Student: The target is L-malyl-CoA/beta-methylmalyl-CoA lyase (citE1) from Haloarcula marismortui: MTRLCRTFQTAPAAIPNDNSAKFLVSGLTSKGFQAPDWLVPDIEDGTAPSMKDEAVDNIIEHIPDHADDFAGDILPRVEWAYDDANARERGIEQVTRLAEAVGEELDGFVFPKVGRLDDVRDAAGVIADAERDAGLPEGTLEMAIILETAPGRSDLREICQYATDSRLSGLVFGPVDYTAELGGRTLDGERPRWDGLLEALSNETSAADIVAIGGPFDQLFHERAGVTYYNAEGYADQVAYEATIGIDGSWSLHPKQTEQANRIHMPTVEEMERDLHKIESFNEAKREGTGAVVVDGQMVDEATYKNFANTVKTVRAIDETHPAQTEAYYDDDLLARARDVELIFG

The starting nanobody, numbered sequentially, is: QVQLVESGGGMVQPGGSLRLSCAASGFTFSSYEMSWVRRAPGKGPEWVSTISSSGGSTSYADSVKGRFTISRDNAKNTLYLQMNSLKPEDTALYYCARGFEYYYSGTLRYGMDVWGQGTQVTVSS

Modelled complex:
Amino acid sequence: MTRLCRTFQTAPAAIPNDNSAKFLVSGLTSKGFQAPDWLVPDIEDGTAPSMKDEAVDNIIEHIPDHADDFAGDILPRVEWAYDDANARERGIEQVTRLAEAVGEELDGFVFPKVGRLDDVRDAAGVIADAERDAGLPEGTLEMAIILETAPGRSDLREICQYATDSRLSGLVFGPVDYTAELGGRTLDGERPRWDGLLEALSNETSAADIVAIGGPFDQLFHERAGVTYYNAEGYADQVAYEATIGIDGSWSLHPKQTEQANRIHMPTVEEMERDLHKIESFNEAKREGTGAVVVDGQMVDEATYKNFANTVKTVRAIDETHPAQTEAYYDDDLLARARDVELIFG
Amino acid sequence: QVQLVESGGGMVQPGGSLRLSCAASGFTFSSYEMSWVRRAPGKGPEWVSTISSSGGSTSYADSVKGRFTISRDNAKNTLYLQMNSLKPEDTALYYCARGFEYYYSGTLRYGMDVWGQGTQVTVSS
Repeated sequence: MTRLCRTFQTAPAAIPNDNSAKFLVSGLTSKGFQAPDWLVPDIEDGTAPSMKDEAVDNIIEHIPDHADDFAGDILPRVEWAYDDANARERGIEQVTRLAEAVGEELDGFVFPKVGRLDDVRDAAGVIADAERDAGLPEGTLEMAIILETAPGRSDLREICQYATDSRLSGLVFGPVDYTAELGGRTLDGERPRWDGLLEALSNETSAADIVAIGGPFDQLFHERAGVTYYNAEGYADQVAYEATIGIDGSWSLHPKQTEQANRIHMPTVEEMERDLHKIESFNEAKREGTGAVVVDGQMVDEATYKNFANTVKTVRAIDETHPAQTEAYYDDDLLARARDVELIFG
Repeated sequence: QVQLVESGGGMVQPGGSLRLSCAASGFTFSSYEMSWVRRAPGKGPEWVSTISSSGGSTSYADSVKGRFTISRDNAKNTLYLQMNSLKPEDTALYYCARGFEYYYSGTLRYGMDVWGQGTQVTVSS
């Protein structure tokens, strides 16, 4: 089953404003293509140090009002750091409070700044303890982690292997903290690309059948002569690159980025028409007793069929969660074919 | 399709007045802050004024304070700019822009993501 995560949208759970939950509620009430697959109420870097308690209070207050109407998954980012006992203690308290108060409405937690595998196991243990204390069935709350430390990078394979039969369902890249820990520098506005890390992340998460999510794109704007423009092209370029190397989802800092990433991660109309035609043609040939066929000059067999089936599975996953998005993106006939076609292999 | 269409520009003498309008469609207008931006000949864009989504809060560039008034009618999906006491340096192409807020690294930030085609204002004797 395809785990749906085209978008990982962080939203500060508290800001210094009369409406401190403004961006949290905006995320919870998002519509159309601005609705993320994963909403991440952010207690950690997205919320000021003096407002962490208010961030937790806001999540407890607002999640019950909106969770039934929110189609995606809700995974708060709590405080954590492999090398900071105080951050770990605050994170444990945050998970415990949230699981007790709203654990039935949450889907899991995001842990930043994880270290080696043992630290990841410790984080998973915090969730397990909180489930038990809150009376939740074991495994109710999943875990995602942010890969942004040198020790975490060193244990990437071991961490992904651990995920195979655990609550760990996703790895997210955090380039800013990673660069800072390595002592990297930005020279003349050039940021590190980390292409080798992203390739490794895609590879190891695919081997473990969990999601890989790219890092944030914080150059949301161009500034010129006192006017600030949204940087649509810059974000689209990053999301397209992530998709081409097999990263499953993109980090979003705002609903506008979410809309772009959701759309870019959709199979195109052309891809869907092509792949459905090959599936439909193969299915008809199979009913007539033929094992492999040539469709539009390409041999279609069980192995290549699975590639075409992945397109349909992706669309079905989006359609089940966000039917308004698929109905707006595909015409009625194409969507009906995607919904109805039998997937013989896959 | 998101659209912003400006109107109401024209030629006027110094000291005169104009009222610009911006018709919005394709999005929930009342959910967005809106701005006016102008571009004088041979210059880059210059922010003029911003109004909150409800209309309760406004701000202005120093060069236009006291002379320009931004307003909106959420029932009509329309943004306005009343320009009084116009000066030759107000000559520019005036754009309506949809506002966009975000919060990152402890800072509330503001940008613009959708623009109209602009309406020309020319102030000359």

Tutor: Every structure and binding outcome here comes from prediction rather than measurement.

Student: Would Y103->W + G111->Y bind better or worse than the starting design?

Tutor: Worse, by prediction, so the start remains the incumbent. In the binder's CDR3 loop, Y103 rests against target P12, I15, P16 and F23, while G111 grazes target F221 and T228. The variant has no reliable placement; either larger side chain might crowd the interface.

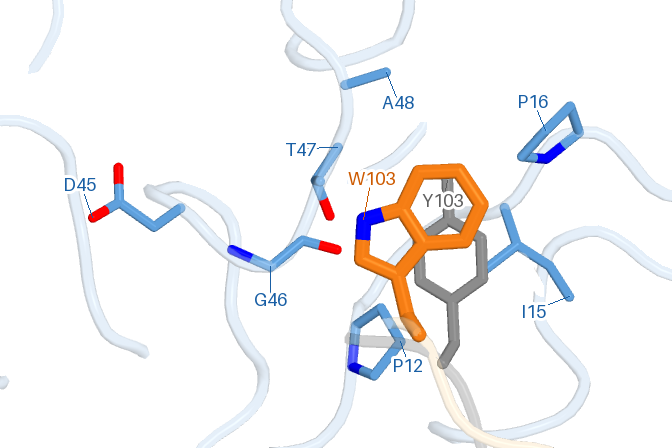
Y103->W is shown near target P12, I15 and P16, with the old side chain gray, the new one orange and target residues blue. These views use one predicted model apiece and draw its polar contacts as dashes; a bond that most other predictions lack is treated as absent in the text.

Student: What does Y102->T + Y104->R do to the interaction?

Tutor: It slightly tightens the predicted interaction and becomes the incumbent. Binder T102 keeps target L220 and trades F221 for H254. Binder R104 keeps target L253 and turns packing against D218 into a salt bridge. That charge pairing may help, though neither swap is tested alone.

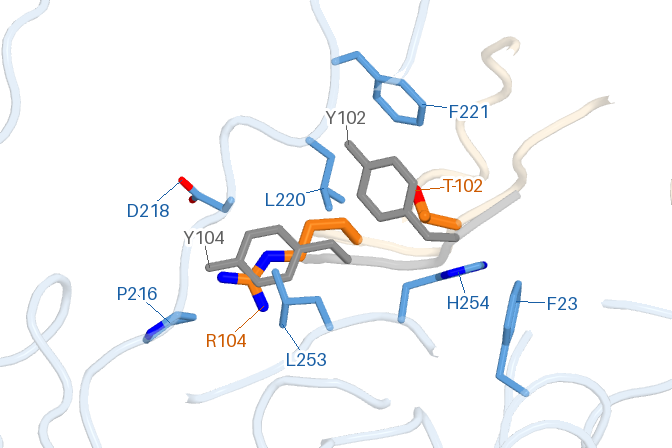
Y102->T + Y104->R is shown with target D218, L220, F221, L253 and H254.

Student: Is T102->Q + M112->V + D113->F a stronger binder, a weaker one, or no change?

Tutor: A far weaker one, as modelled, with no dependable pose. In the incumbent's CDR3, M112 makes backbone hydrogen bonds with target T228 and Y230, and D113 forms a salt bridge with target K256. Phenylalanine cannot supply that charge, and branched valine may disturb the backbone pairing.

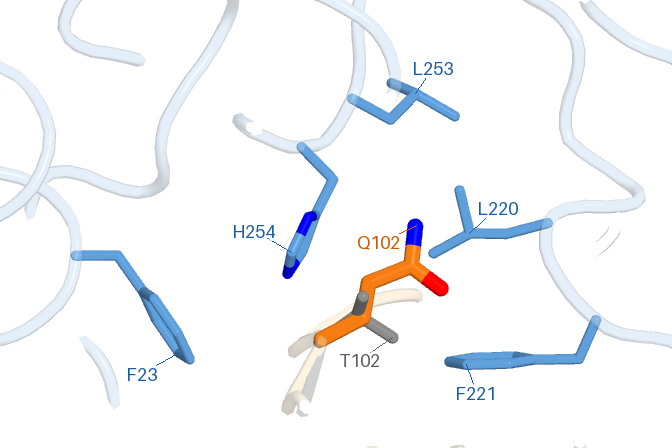
T102->Q is shown with target L220, F221 and H254.

Student: Is T102->W + R104->Y + T107->K likely to make the binder stickier?

Tutor: No, it is predicted to be slightly less sticky. Binder W102 adds contacts with target F221 and Y230, but Y104 loses target L253 and the salt bridge, merely packing against D218. Binder position 107 makes no lasting contact either way. The added packing apparently fails to cover the losses.

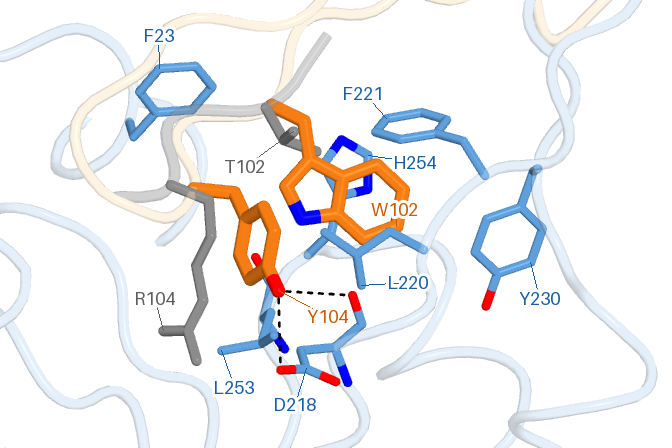
T102->W + R104->Y is shown with target D218, F221, Y230 and L253.

Student: Does Y103->V + G111->W sacrifice binding strength?

Tutor: Yes, a great deal of predicted strength, and no convincing pose emerges. Valine removes the ring lying against target P12, I15, P16 and F23, while tryptophan adds bulk near target F221 and T228. Either could be responsible.

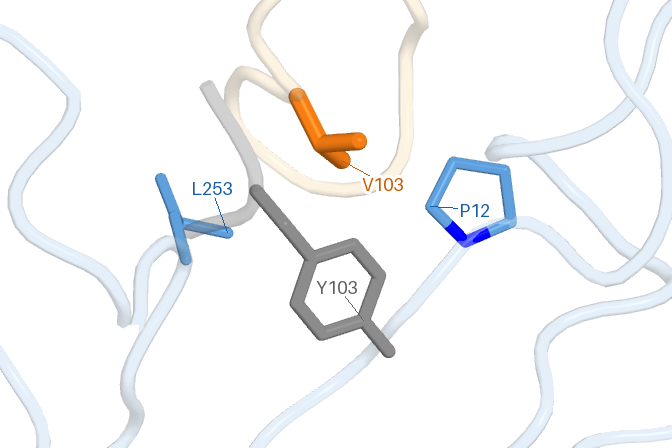
Y103->V is shown with target P12 and L253, with the old binder laid onto the new pose.

Student: Would E101->K + R104->Y + L108->I bind better or worse than the incumbent?

Tutor: Slightly better in the prediction, so all three CDR3 swaps carry forward. Binder position 101 gives up a salt bridge to target K22 and a backbone hydrogen bond to H254, now only brushing F23 and H254. Binder Y104 touches target D218 and L253 without a salt bridge, and position 108 lets go of target F23. These losses don't explain the gain.

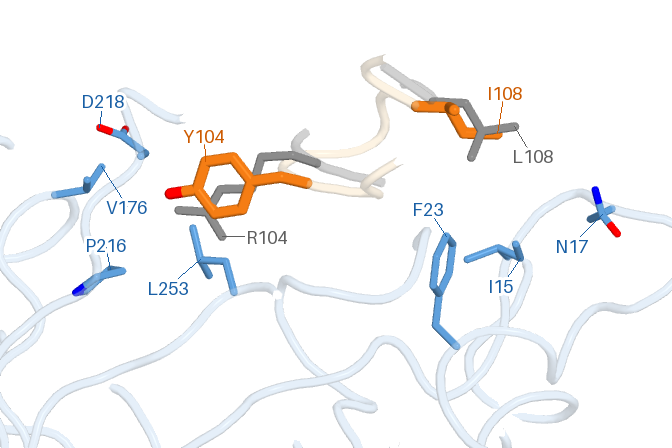
R104->Y + L108->I is shown with target F23, D218 and L253.

Student: What does G99->V + I108->L + G111->S do to the interaction?

Tutor: It greatly loosens the modelled interaction, leaving the binder's placement uncertain. In the incumbent, G99 and I108 have no stable target contact, and G111 only skims target F221 and T228. Perhaps CDR3 needs glycine's small size or backbone freedom at one or both sites.

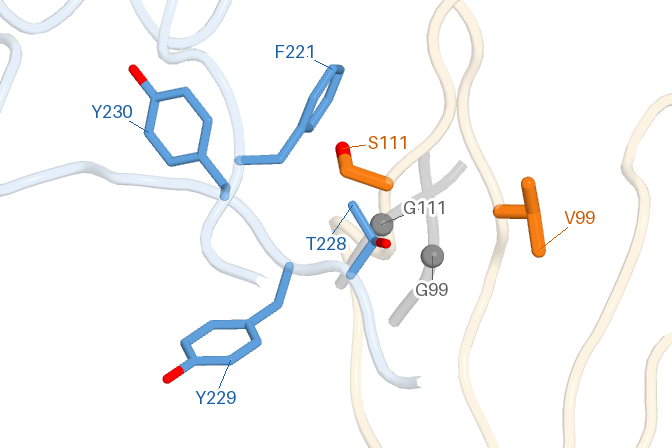
G99->V + G111->S is shown with target F221, T228, Y229 and Y230.

Student: Where does M112->H + D113->E belong: stronger, weaker or unchanged?

Tutor: Far weaker, by prediction, with no trustworthy pose. The incumbent's M112 pairs its backbone with target T228 and Y230, and its D113 leans on target K256. Glutamate keeps the negative charge, so charge alone seems insufficient; its extra length or the neighboring histidine may spoil the fit.

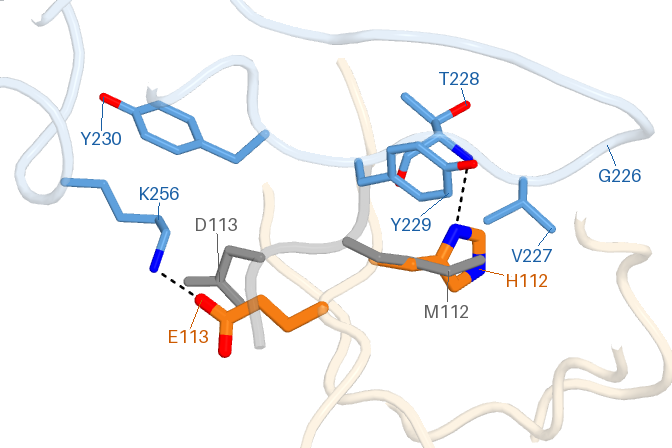
M112->H + D113->E is shown with target V227, T228, Y230 and K256.

Student: Is F100->W + I108->L likely to be stickier?

Tutor: Yes, it is predicted to be far stickier, and it becomes the incumbent. Binder F100 touches target F221, Y230 and H254; W100 drops Y230 but adds target F23 and L220. The pose shifts, and binder S31 in CDR1 gains backbone hydrogen bonds to target N17 and K22. Binder R98 leaves the like-charged target K256, although binder T102 and Y103 lose target H254 and P12, respectively. The broader ring plausibly suits this largely hydrophobic patch, but L108, despite making no steady contact, could contribute indirectly.

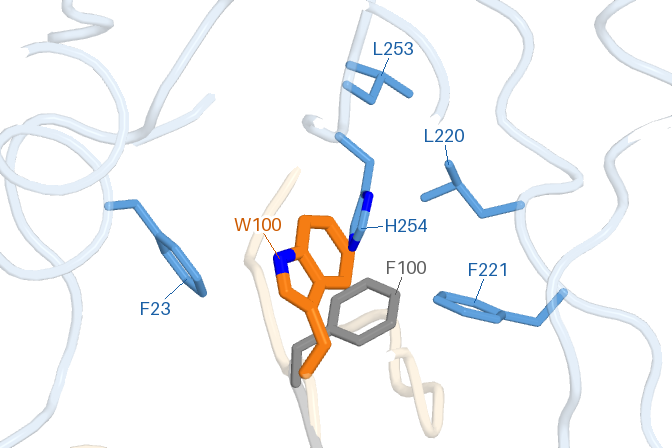
F100->W is shown with target F23, L220, F221 and H254, with the old binder laid onto the new pose.

Student: Does K101->T cost binding strength?

Tutor: No, predicted strength is about the same, and the incumbent stays. Lysine just grazes target F23, and threonine grazes target I15 and F23. With some packing gained and some lost elsewhere, this side chain seems to carry little of the interface.

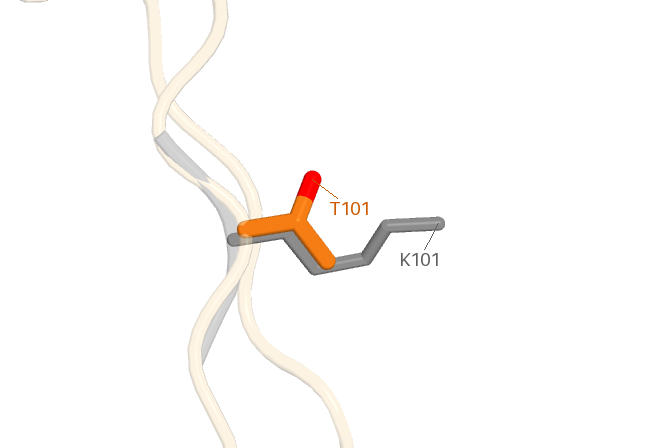
K101->T is shown with no target residue close enough to draw.

Student: Would W100->Q + Y110->L bind better or worse?

Tutor: Far worse, as computed, and without a reliable pose. Polar glutamine replaces the ring contacting target F23, L220, F221 and H254, a likely source of the loss. Binder Y110 only brushes target F221 and T228, but its swap may matter too.

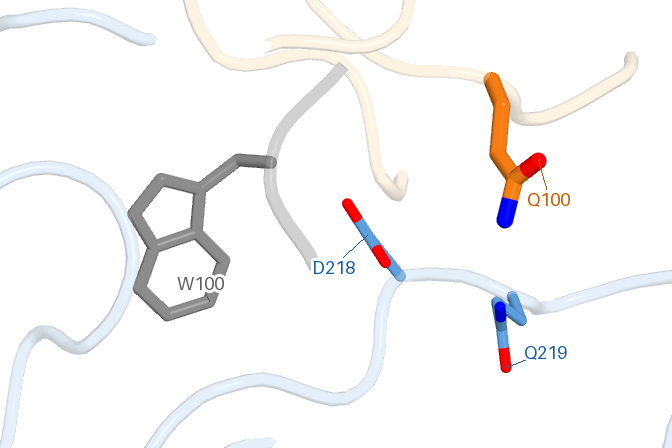
W100->Q is shown with target D218 and Q219, with the old binder laid onto the new pose.

Student: What does R39->Q + L108->Y + Y110->F do to the interaction?

Tutor: Nothing notable; the predicted interaction holds, and the incumbent stays. Binder framework position 39 has no steady contact either way, and F110 skims target F221 and T228 as tyrosine does. Binder Y108 reaches target P16 without evident net benefit.

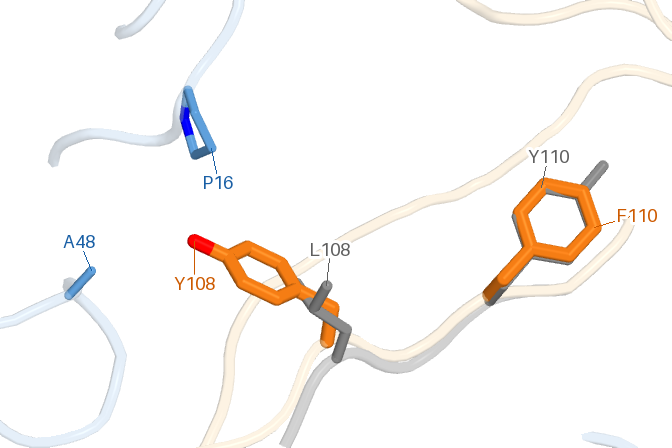
L108->Y + Y110->F is shown with target P16 and A48.

Student: Is W100->F + T102->V stronger, weaker or unchanged?

Tutor: Weaker, by prediction. Binder position 100 trades target F23 and L220 for Y230 and K256. Binder position 102 goes from grazing target P12 and F23 to resting against L220, L253 and H254. The pose shifts, binder S31 loses its backbone hydrogen bonds, and binder R98 again approaches target K256. This reversal suggests that tryptophan supports the incumbent's pose, though valine's share is unknown.

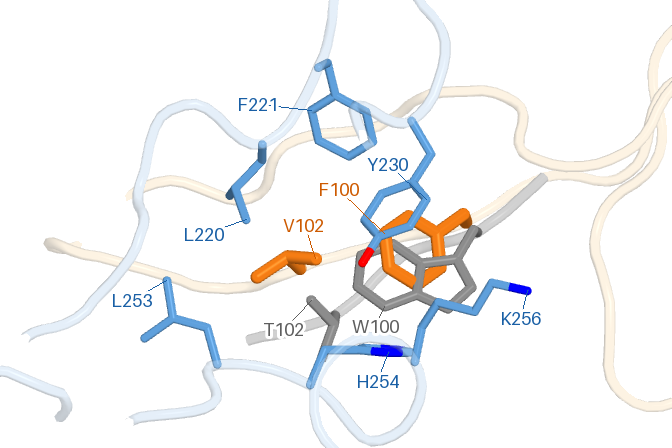
W100->F + T102->V is shown with target L220, F221, Y230 and H254, with the old binder laid onto the new pose.

Student: Is Y32->W likely to make the binder stickier?

Tutor: No, it is expected to be less sticky. In CDR1, Y32 lies against target K22, and tryptophan adds target F23. Some packing appears elsewhere too, but binder S31 loses its hydrogen bond to target N17, and binder Y103 leaves target T47 and A48. The larger ring may displace useful contacts.

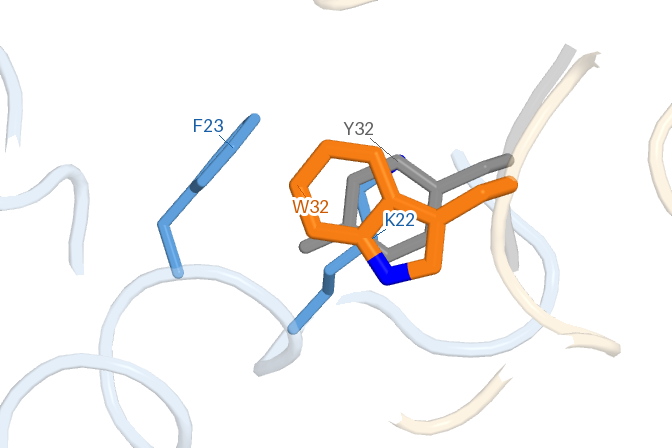
Y32->W is shown with target K22 and F23.

Student: Which design is best overall?

Tutor: The incumbent from step nine, predicted to bind far better than the start, with moderate confidence in its interface. Positions 104 and 108 have reverted, leaving F100->W + E101->K + Y102->T: QVQLVESGGGMVQPGGSLRLSCAASGFTFSSYEMSWVRRAPGKGPEWVSTISSSGGSTSYADSVKGRFTISRDNAKNTLYLQMNSLKPEDTALYYCARGWKTYYSGTLRYGMDVWGQGTQVTVSS

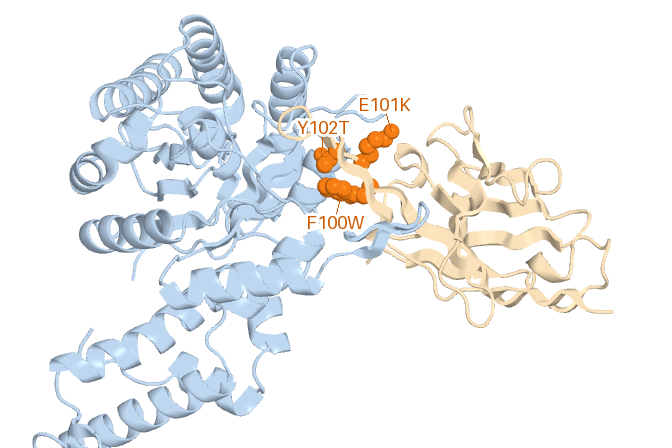
The final complex shows the target in pale blue and the binder in pale orange, with side chains that differ from the start as orange spheres.

Student: What does this target want from a binder?

Tutor: The predictions favor a large aromatic at binder position 100, with tryptophan spanning target F23, L220, F221 and H254. In the favored pose, CDR1's S31 hydrogen-bonds to target N17, N19 and K22. Binder Y103, Y104 and S105 meet the target loop from D45 to A48, and binder R109 offers a positive charge to target D218. The binder's hydrophobic V37, P45, M112 and W115 gather around target V227, while its D113 hydrogen-bonds to target H254 and K256.

Binder positions 101 and 108 look tolerant. The predictions disfavor tryptophan at 32, as well as variants that shrink W100 or replace G99, Y103, G111, M112 or D113, though those warnings all come from combined swaps.